Interviewer: The target is the EIIB type-1 domain of the PTS system beta-glucoside-specific EIIBCA component from Dickeya chrysanthemi: MNYETLASEIRDGVGGQENIISVIHCATRLRFKLRDNTNANADALKNNPGIIMVVESGGQFQVVVGNQVADVYQALLSLDGMARFS

The starting design is a 79-residue minibinder: SEELSEEEVKEVLEKGLDALDLAFKNAKKFAAAAGITEEEFERAALLGIIGFARDFYRKYMPRSKSQLEAFDEQYRRQQ

In silico complex, binder last:
């Protein structure tokens, strides 16, 4: 339950806080709206053991983490510079 | 008949994941009442997502062998 590390890796993998327009979560996924999807590193995210898969669809960059997503989301919002997305 | 574009396949996958998210959200409300532990529910939900994604890729993106291997590995890890 190293959610802070996973959250930091997800923030960096989507291109950092400057690349994030918005983030929400559902039952199993973080759903990002990014300024530029090409700034994201989908391969690094897919190779992260805390991440099931990455889906880029419907104008969203989605990171599937599973049932722990609410805890990961809270950790993400607690990272430096990320509170504005709450 | 024709192959869906990569974008079209991803859109259908997203809609399937949306349906699973809704199903899990509703089922979670009743899991404790049904005697299902949180750990049992979490494992079932993860297996359901991985299994759906694997079956979807087998049908619509069979050329994505590295992703299919990744799903198989993840499925084994949850068991």
């Amino acid at each position: 339950m190293n959610y802070e590390t996973l959250a930091s890796e997800i923030r960096d993998g989507v291109g950092g806080q400057e690349n994030i327009i918005s983030v929400i979560h559902c039952a199993t996924r973080l759903r990002f709206k990014l300024r530029d999807n090409t700034n994201a590193n989908a391969d690094a995210l897919k190779n992260n053991p805390g991440i099931i898969m990455v889906v880029e669809s419907g104008g969203q960059f989605q990171v599937v983490v599973g049932n722990q997503v609410a805890d990961v989301y809270q950790a993400l919002l607690s990272l430096d510079g990320m509170a504005r997305f709450s | 008949s024709e192959e869906l574009s990569e974008e079209e396949v991803k859109e259908v996958l997203e809609k399937g994941l949306d349906a699973l998210d809704l199903a899990f959200k509703n089922a979670k409300k009743f899991a404790a009442a049904a005697g299902i532990t949180e750990e049992e529910f979490e494992r079932a939900a993860l297996l359901g997502i991985i299994g759906f994604a694997r079956d979807f890729y087998r049908k619509y993106m069979p050329r994505s062998k590295s992703q299919l291997e990744a799903f198989d590995e993840q499925y084994r890890r949850q068991q």

How does it sit on the target?

Designer: Every structure and outcome here is computed, and none is measured. On the binder's helix 1, D18 and D21 form salt bridges with target R29, D18 also pairs with target R31, and E14 hydrogen-bonds to target S57 and Q62. Helices 2 and 3 cover a hydrophobic stretch of strand, with binder L46, I50 and Q74 against target I52, and binder A53 and F71 against target M53.

Interviewer: What does E14K do to the binder?

Designer: It ranks worse, and the mutant cannot be placed reliably on the target. Lysine probably sits poorly near the positive charges of target R29 and R31.

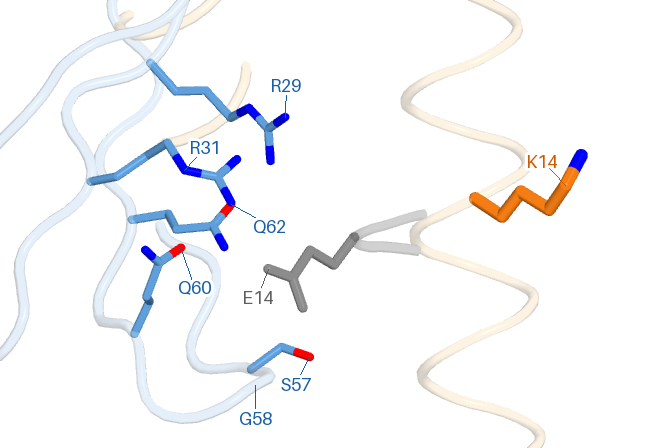
E14K overlaid on the earlier binding arrangement near target R29, S57 and Q62, with the old side chain gray, the new one orange and target residues blue. These views use one predicted model apiece and draw its polar contacts as dashes; the discussion ignores those that don't recur across predictions.

Interviewer: And E14D?

Designer: The modelled interaction gets stronger, and this becomes the working design. Aspartate keeps the hydrogen bonds to target S57 and Q62 and adds a salt bridge with target R29. The shorter polar side chain seems to fit this spot better.

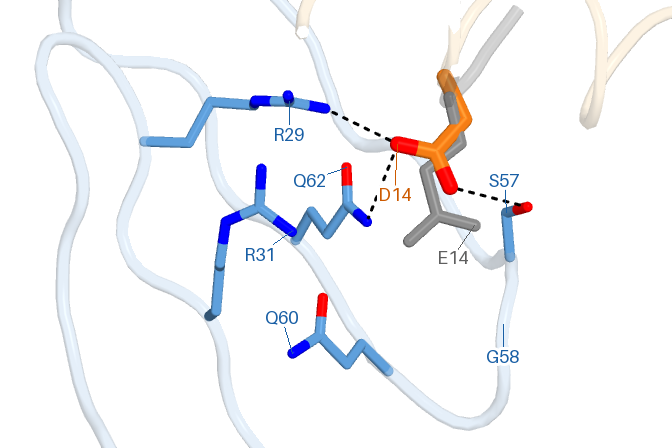
E14D beside target R29, S57 and Q62.

Interviewer: What about E11Q?

Designer: It is predicted to be neutral and is not kept. Both side chains only graze target S57, so removing the charge presumably costs little.

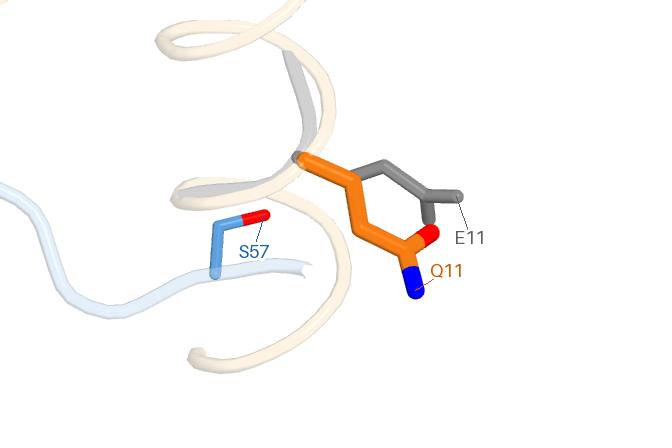
E11Q with target S57.

Interviewer: How do D14L and A53R fare together?

Designer: The mutant ranks about the same, so the working design stays. Leucine loses the aspartate's polar contacts, while the new arginine hydrogen-bonds to the backbone of target I52, and the binder sits differently. A gain may offset a loss, but the two effects cannot be separated.

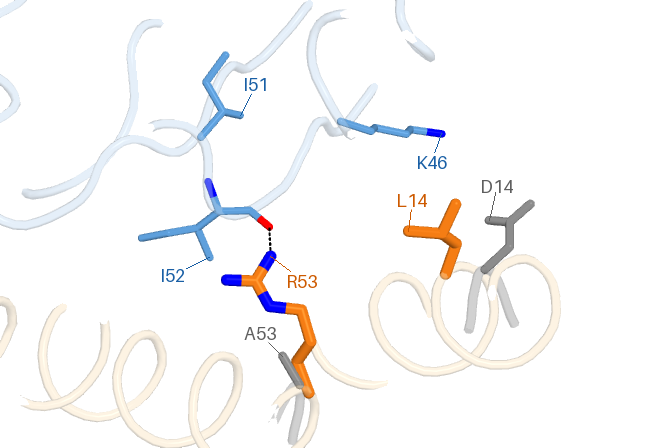
D14L and A53R, with the earlier binder overlaid on the new arrangement and target K46, I51 and I52 drawn.

Interviewer: On helix 3, what happens with Q74I?

Designer: The predicted effect is negative. Glutamine rests against target I52 and hydrogen-bonds to its backbone, whereas isoleucine hardly reaches it. A hydrocarbon side chain cannot make that bond, which may explain the loss.

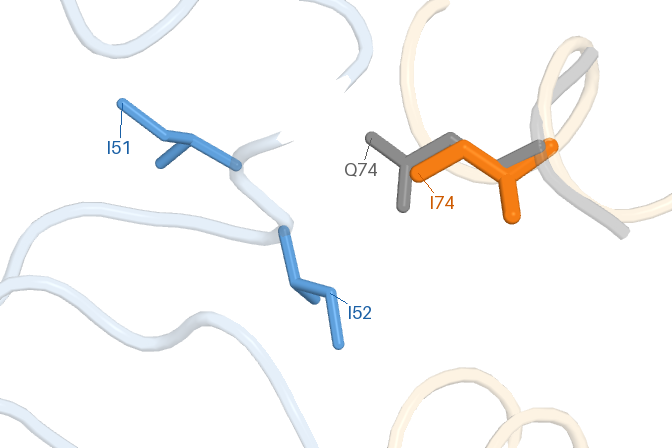
Q74I next to target I51 and I52.

Interviewer: And I49F with A70R?

Designer: The pair is predicted to stabilize the complex, and both edits enter the working design. The binder shifts, and its residue 49 trades target T28 and I52 for M53, whose flexible side chain suits an aromatic neighbor. Where alanine had no lasting contact, binder R70 lies along target K46, despite their like charges, and hydrogen-bonds to target N47. Binder L17 and F24 also gain contacts with target V64 and A27, respectively, while some others lapse. Neither edit can take the credit alone.

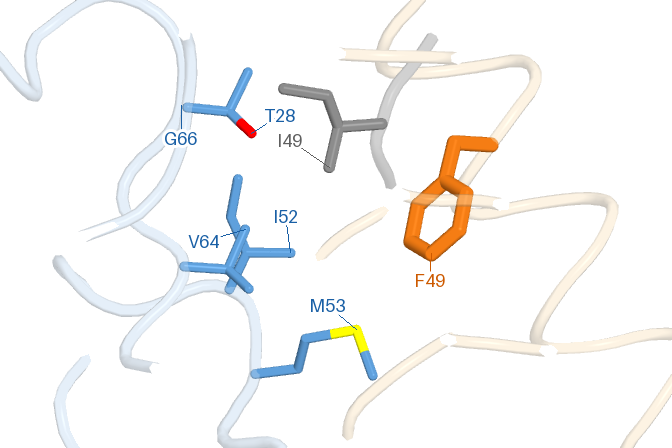
I49F among target T28, I52, M53 and V64.

Interviewer: What does R70Y do from there?

Designer: The modelled interaction gets weaker. Tyrosine touches target K46 and M53 and bonds to the backbone of target I52, but the bond to target N47 disappears, and binder I50 leaves target I52. The new contacts apparently do not repay those losses.

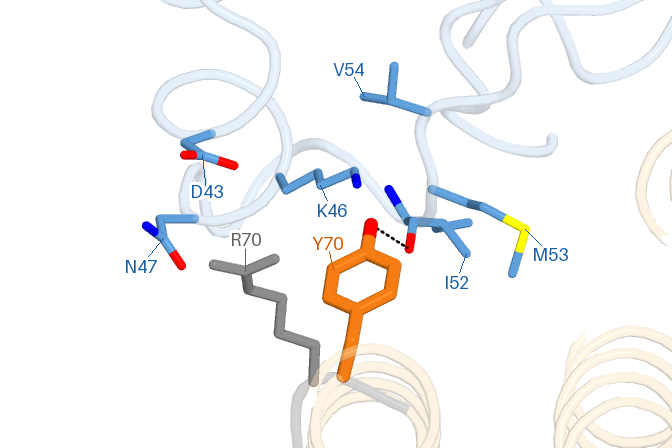
R70Y with target K46, N47, I52 and M53.

Interviewer: How about L46V plus F71W?

Designer: That mutant ranks far worse, with no dependable placement on the target. In the working design, L46 covers target I52 and F71 covers target M53. Shrinking one and enlarging the other may spoil the fit, though either edit could be responsible.

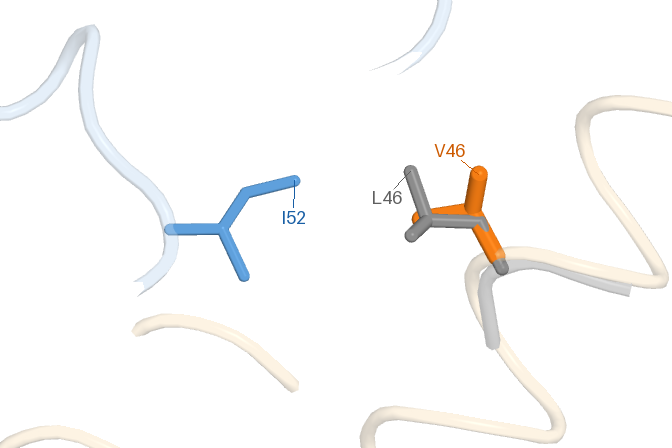
L46V overlaid on the earlier binding arrangement, beside target I52.

Interviewer: What comes of F24Y with F49A?

Designer: The predicted effect is strongly negative. Binder F24 touches target A27, T28 and N67, while tyrosine keeps only N67. Alanine at binder position 49 gives up the ring's contact with target M53 and merely brushes target I52. Poorer packing at both sites is a plausible cause.

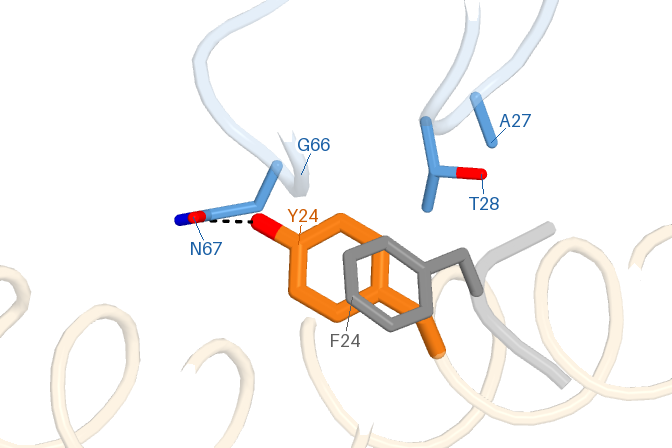
F24Y, from the double mutant, near target A27, T28 and N67.

Interviewer: And F24Y alone?

Designer: It is predicted to be deleterious, though less so. Tyrosine keeps target A27 and N67 but loses T28. Binder D21 also loses its salt bridge with target R31, and binder F49 leaves target M53, so the added hydroxyl may unsettle the wider interface. The comparison suggests that F49A adds harm of its own in the double mutant.

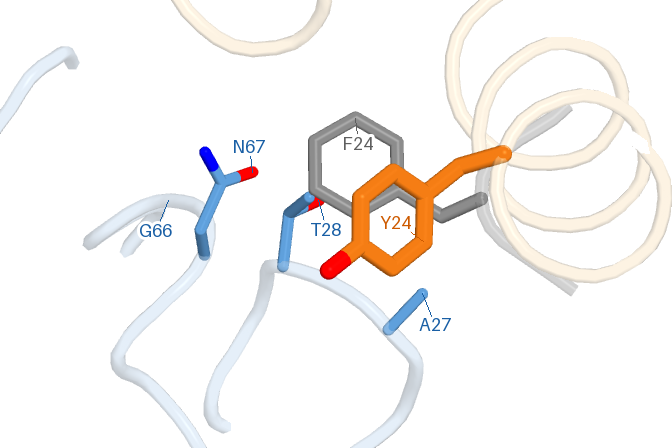
F24Y alone near target A27, T28 and N67.

Interviewer: What about D21L?

Designer: It is predicted to destabilize the complex greatly, and no trustworthy binding arrangement emerges. Binder D21 hydrogen-bonds to target T28 and forms salt bridges with target R29 and R31. Leucine has a similar branched shape but can do neither, which probably leaves those polar groups without a partner.

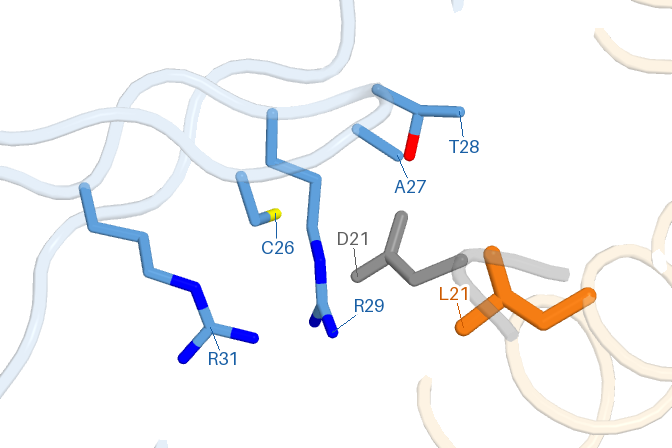
D21L overlaid on the earlier binding arrangement, with target T28, R29 and R31.

Interviewer: How does I50V compare?

Designer: The modelled interaction gets much weaker. Valine is just one carbon smaller, yet it fails to hold isoleucine's contact with target I52. Binder L46 loses that residue too, and binder Q74 loses its bond to the backbone of target I51. Packing here appears to need the full reach of isoleucine.

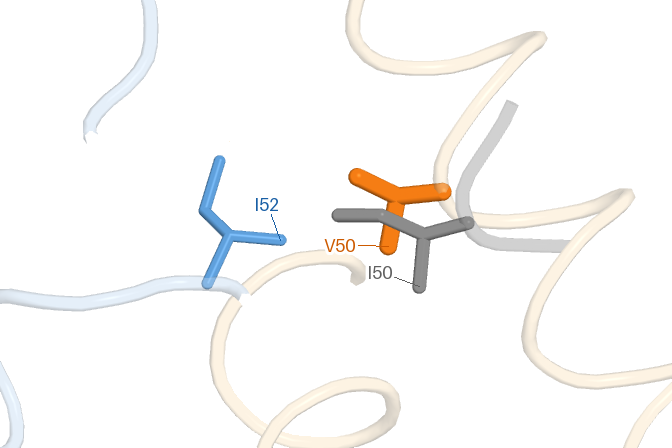
I50V beside target I52.

Interviewer: Back on helix 1, what does D14S do?

Designer: The ranking is essentially unchanged, and D14 stays. Serine loses the salt bridge with target R29 and only skims target S57, while binder R70 gains a salt bridge with target D43. Either that compensates, or being short and polar matters more than charge at binder position 14.

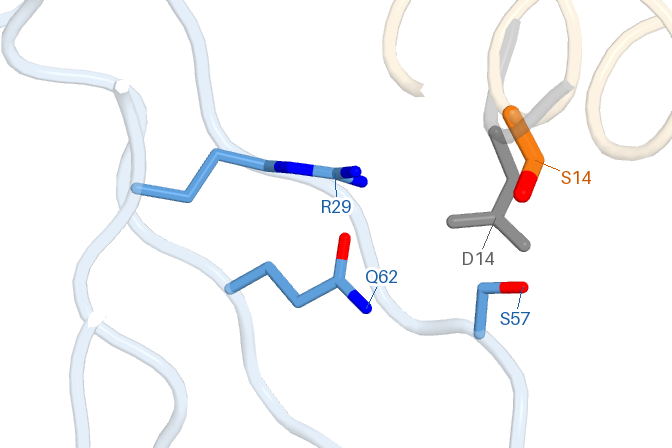
D14S with target R29, S57 and Q62.

Interviewer: And K10E?

Designer: It is predicted to be highly beneficial and joins the working design. Lysine scarcely meets target E56, whereas glutamate lies against it and hydrogen-bonds to its backbone. Binder D21 also gains a bond to the backbone of target A27. Two negative charges now sit close together, however, so the contacts do not fully explain so large a gain.

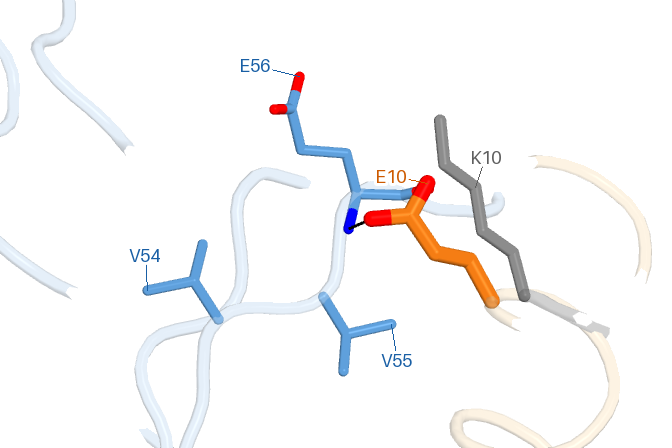
K10E alongside target V54, V55 and E56.

Interviewer: What happens with R70L?

Designer: It ranks worse. Leucine touches target K46 and N47 but cannot make arginine's hydrogen bond to N47. Tyrosine loses the same bond, which suggests that it matters.

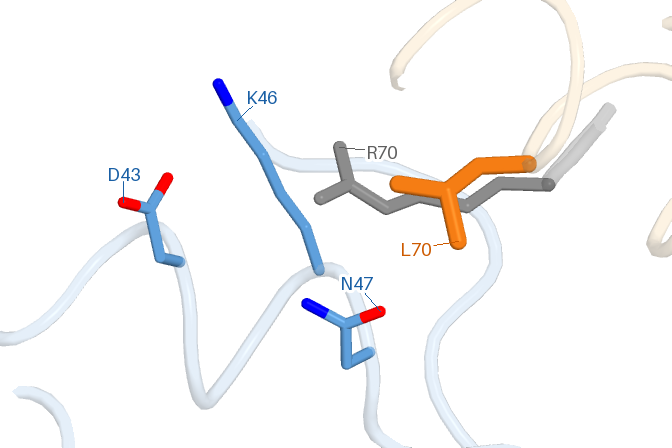
R70L near target D43, K46 and N47.

Interviewer: And F24I together with Q74F?

Designer: These edits are predicted to destabilize the complex. Binder I24 keeps target A27 but loses T28. Binder F74 rests on target I51 and I52, without glutamine's hydrogen bonds to the target backbone at P49 and I51. Binder R70 also loses target K46 and N47. The blame cannot be assigned to one edit.

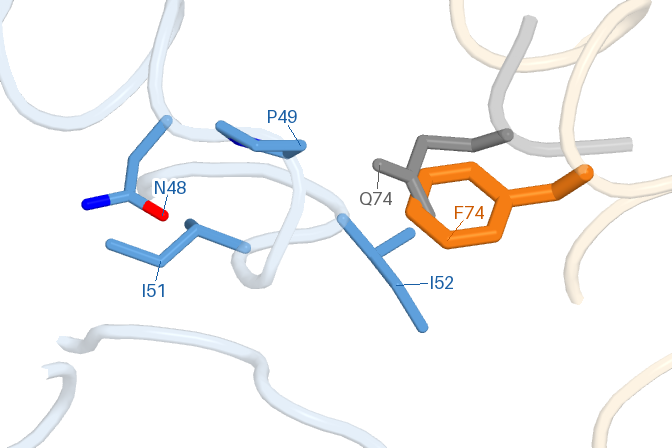
Q74F among target P49, I51 and I52.

Interviewer: Which design ranks best overall?

Designer: The one carrying K10E, E14D, I49F and A70R. It ranks far better than the start, and its interface is predicted with confidence: SEELSEEEVEEVLDKGLDALDLAFKNAKKFAAAAGITEEEFERAALLGFIGFARDFYRKYMPRSKSQLERFDEQYRRQQ

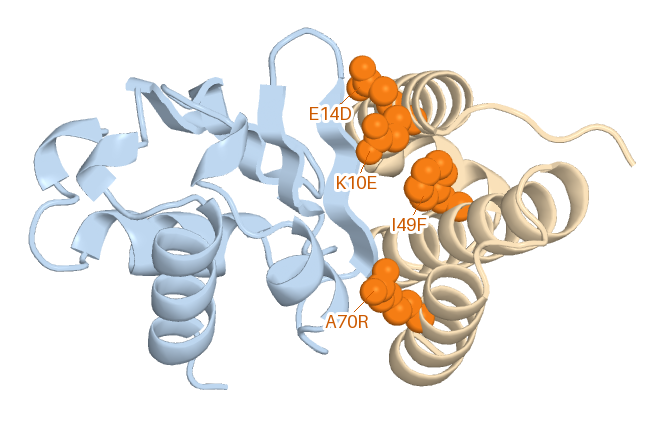
The final complex, with the target pale blue, the binder pale orange and the side chains that differ from the start as orange spheres.

Interviewer: So what does this target want from a binder?

Designer: The predictions favor an acidic helix 1, with D18 and D21 facing target R29 and R31, and glutamate over lysine at binder position 10. Binder position 14 suits a short polar residue, either aspartate or serine.

They also favor closely fitted hydrophobic side chains: binder L46 and I50 on target I52, binder F49 and F71 on target M53, and binder F24 on target A27 and T28. Of these, only I50 and F24 are supported by single edits. On helix 3, long hydrogen-bonding side chains do best, with R70 reaching target N47 and Q74 reaching the target backbone.

The binder edits they disfavor are lysine at 14, hydrophobic replacements at 21, 70 or 74, tyrosine at 24, trimming I50 to valine, and combining L46V with F71W.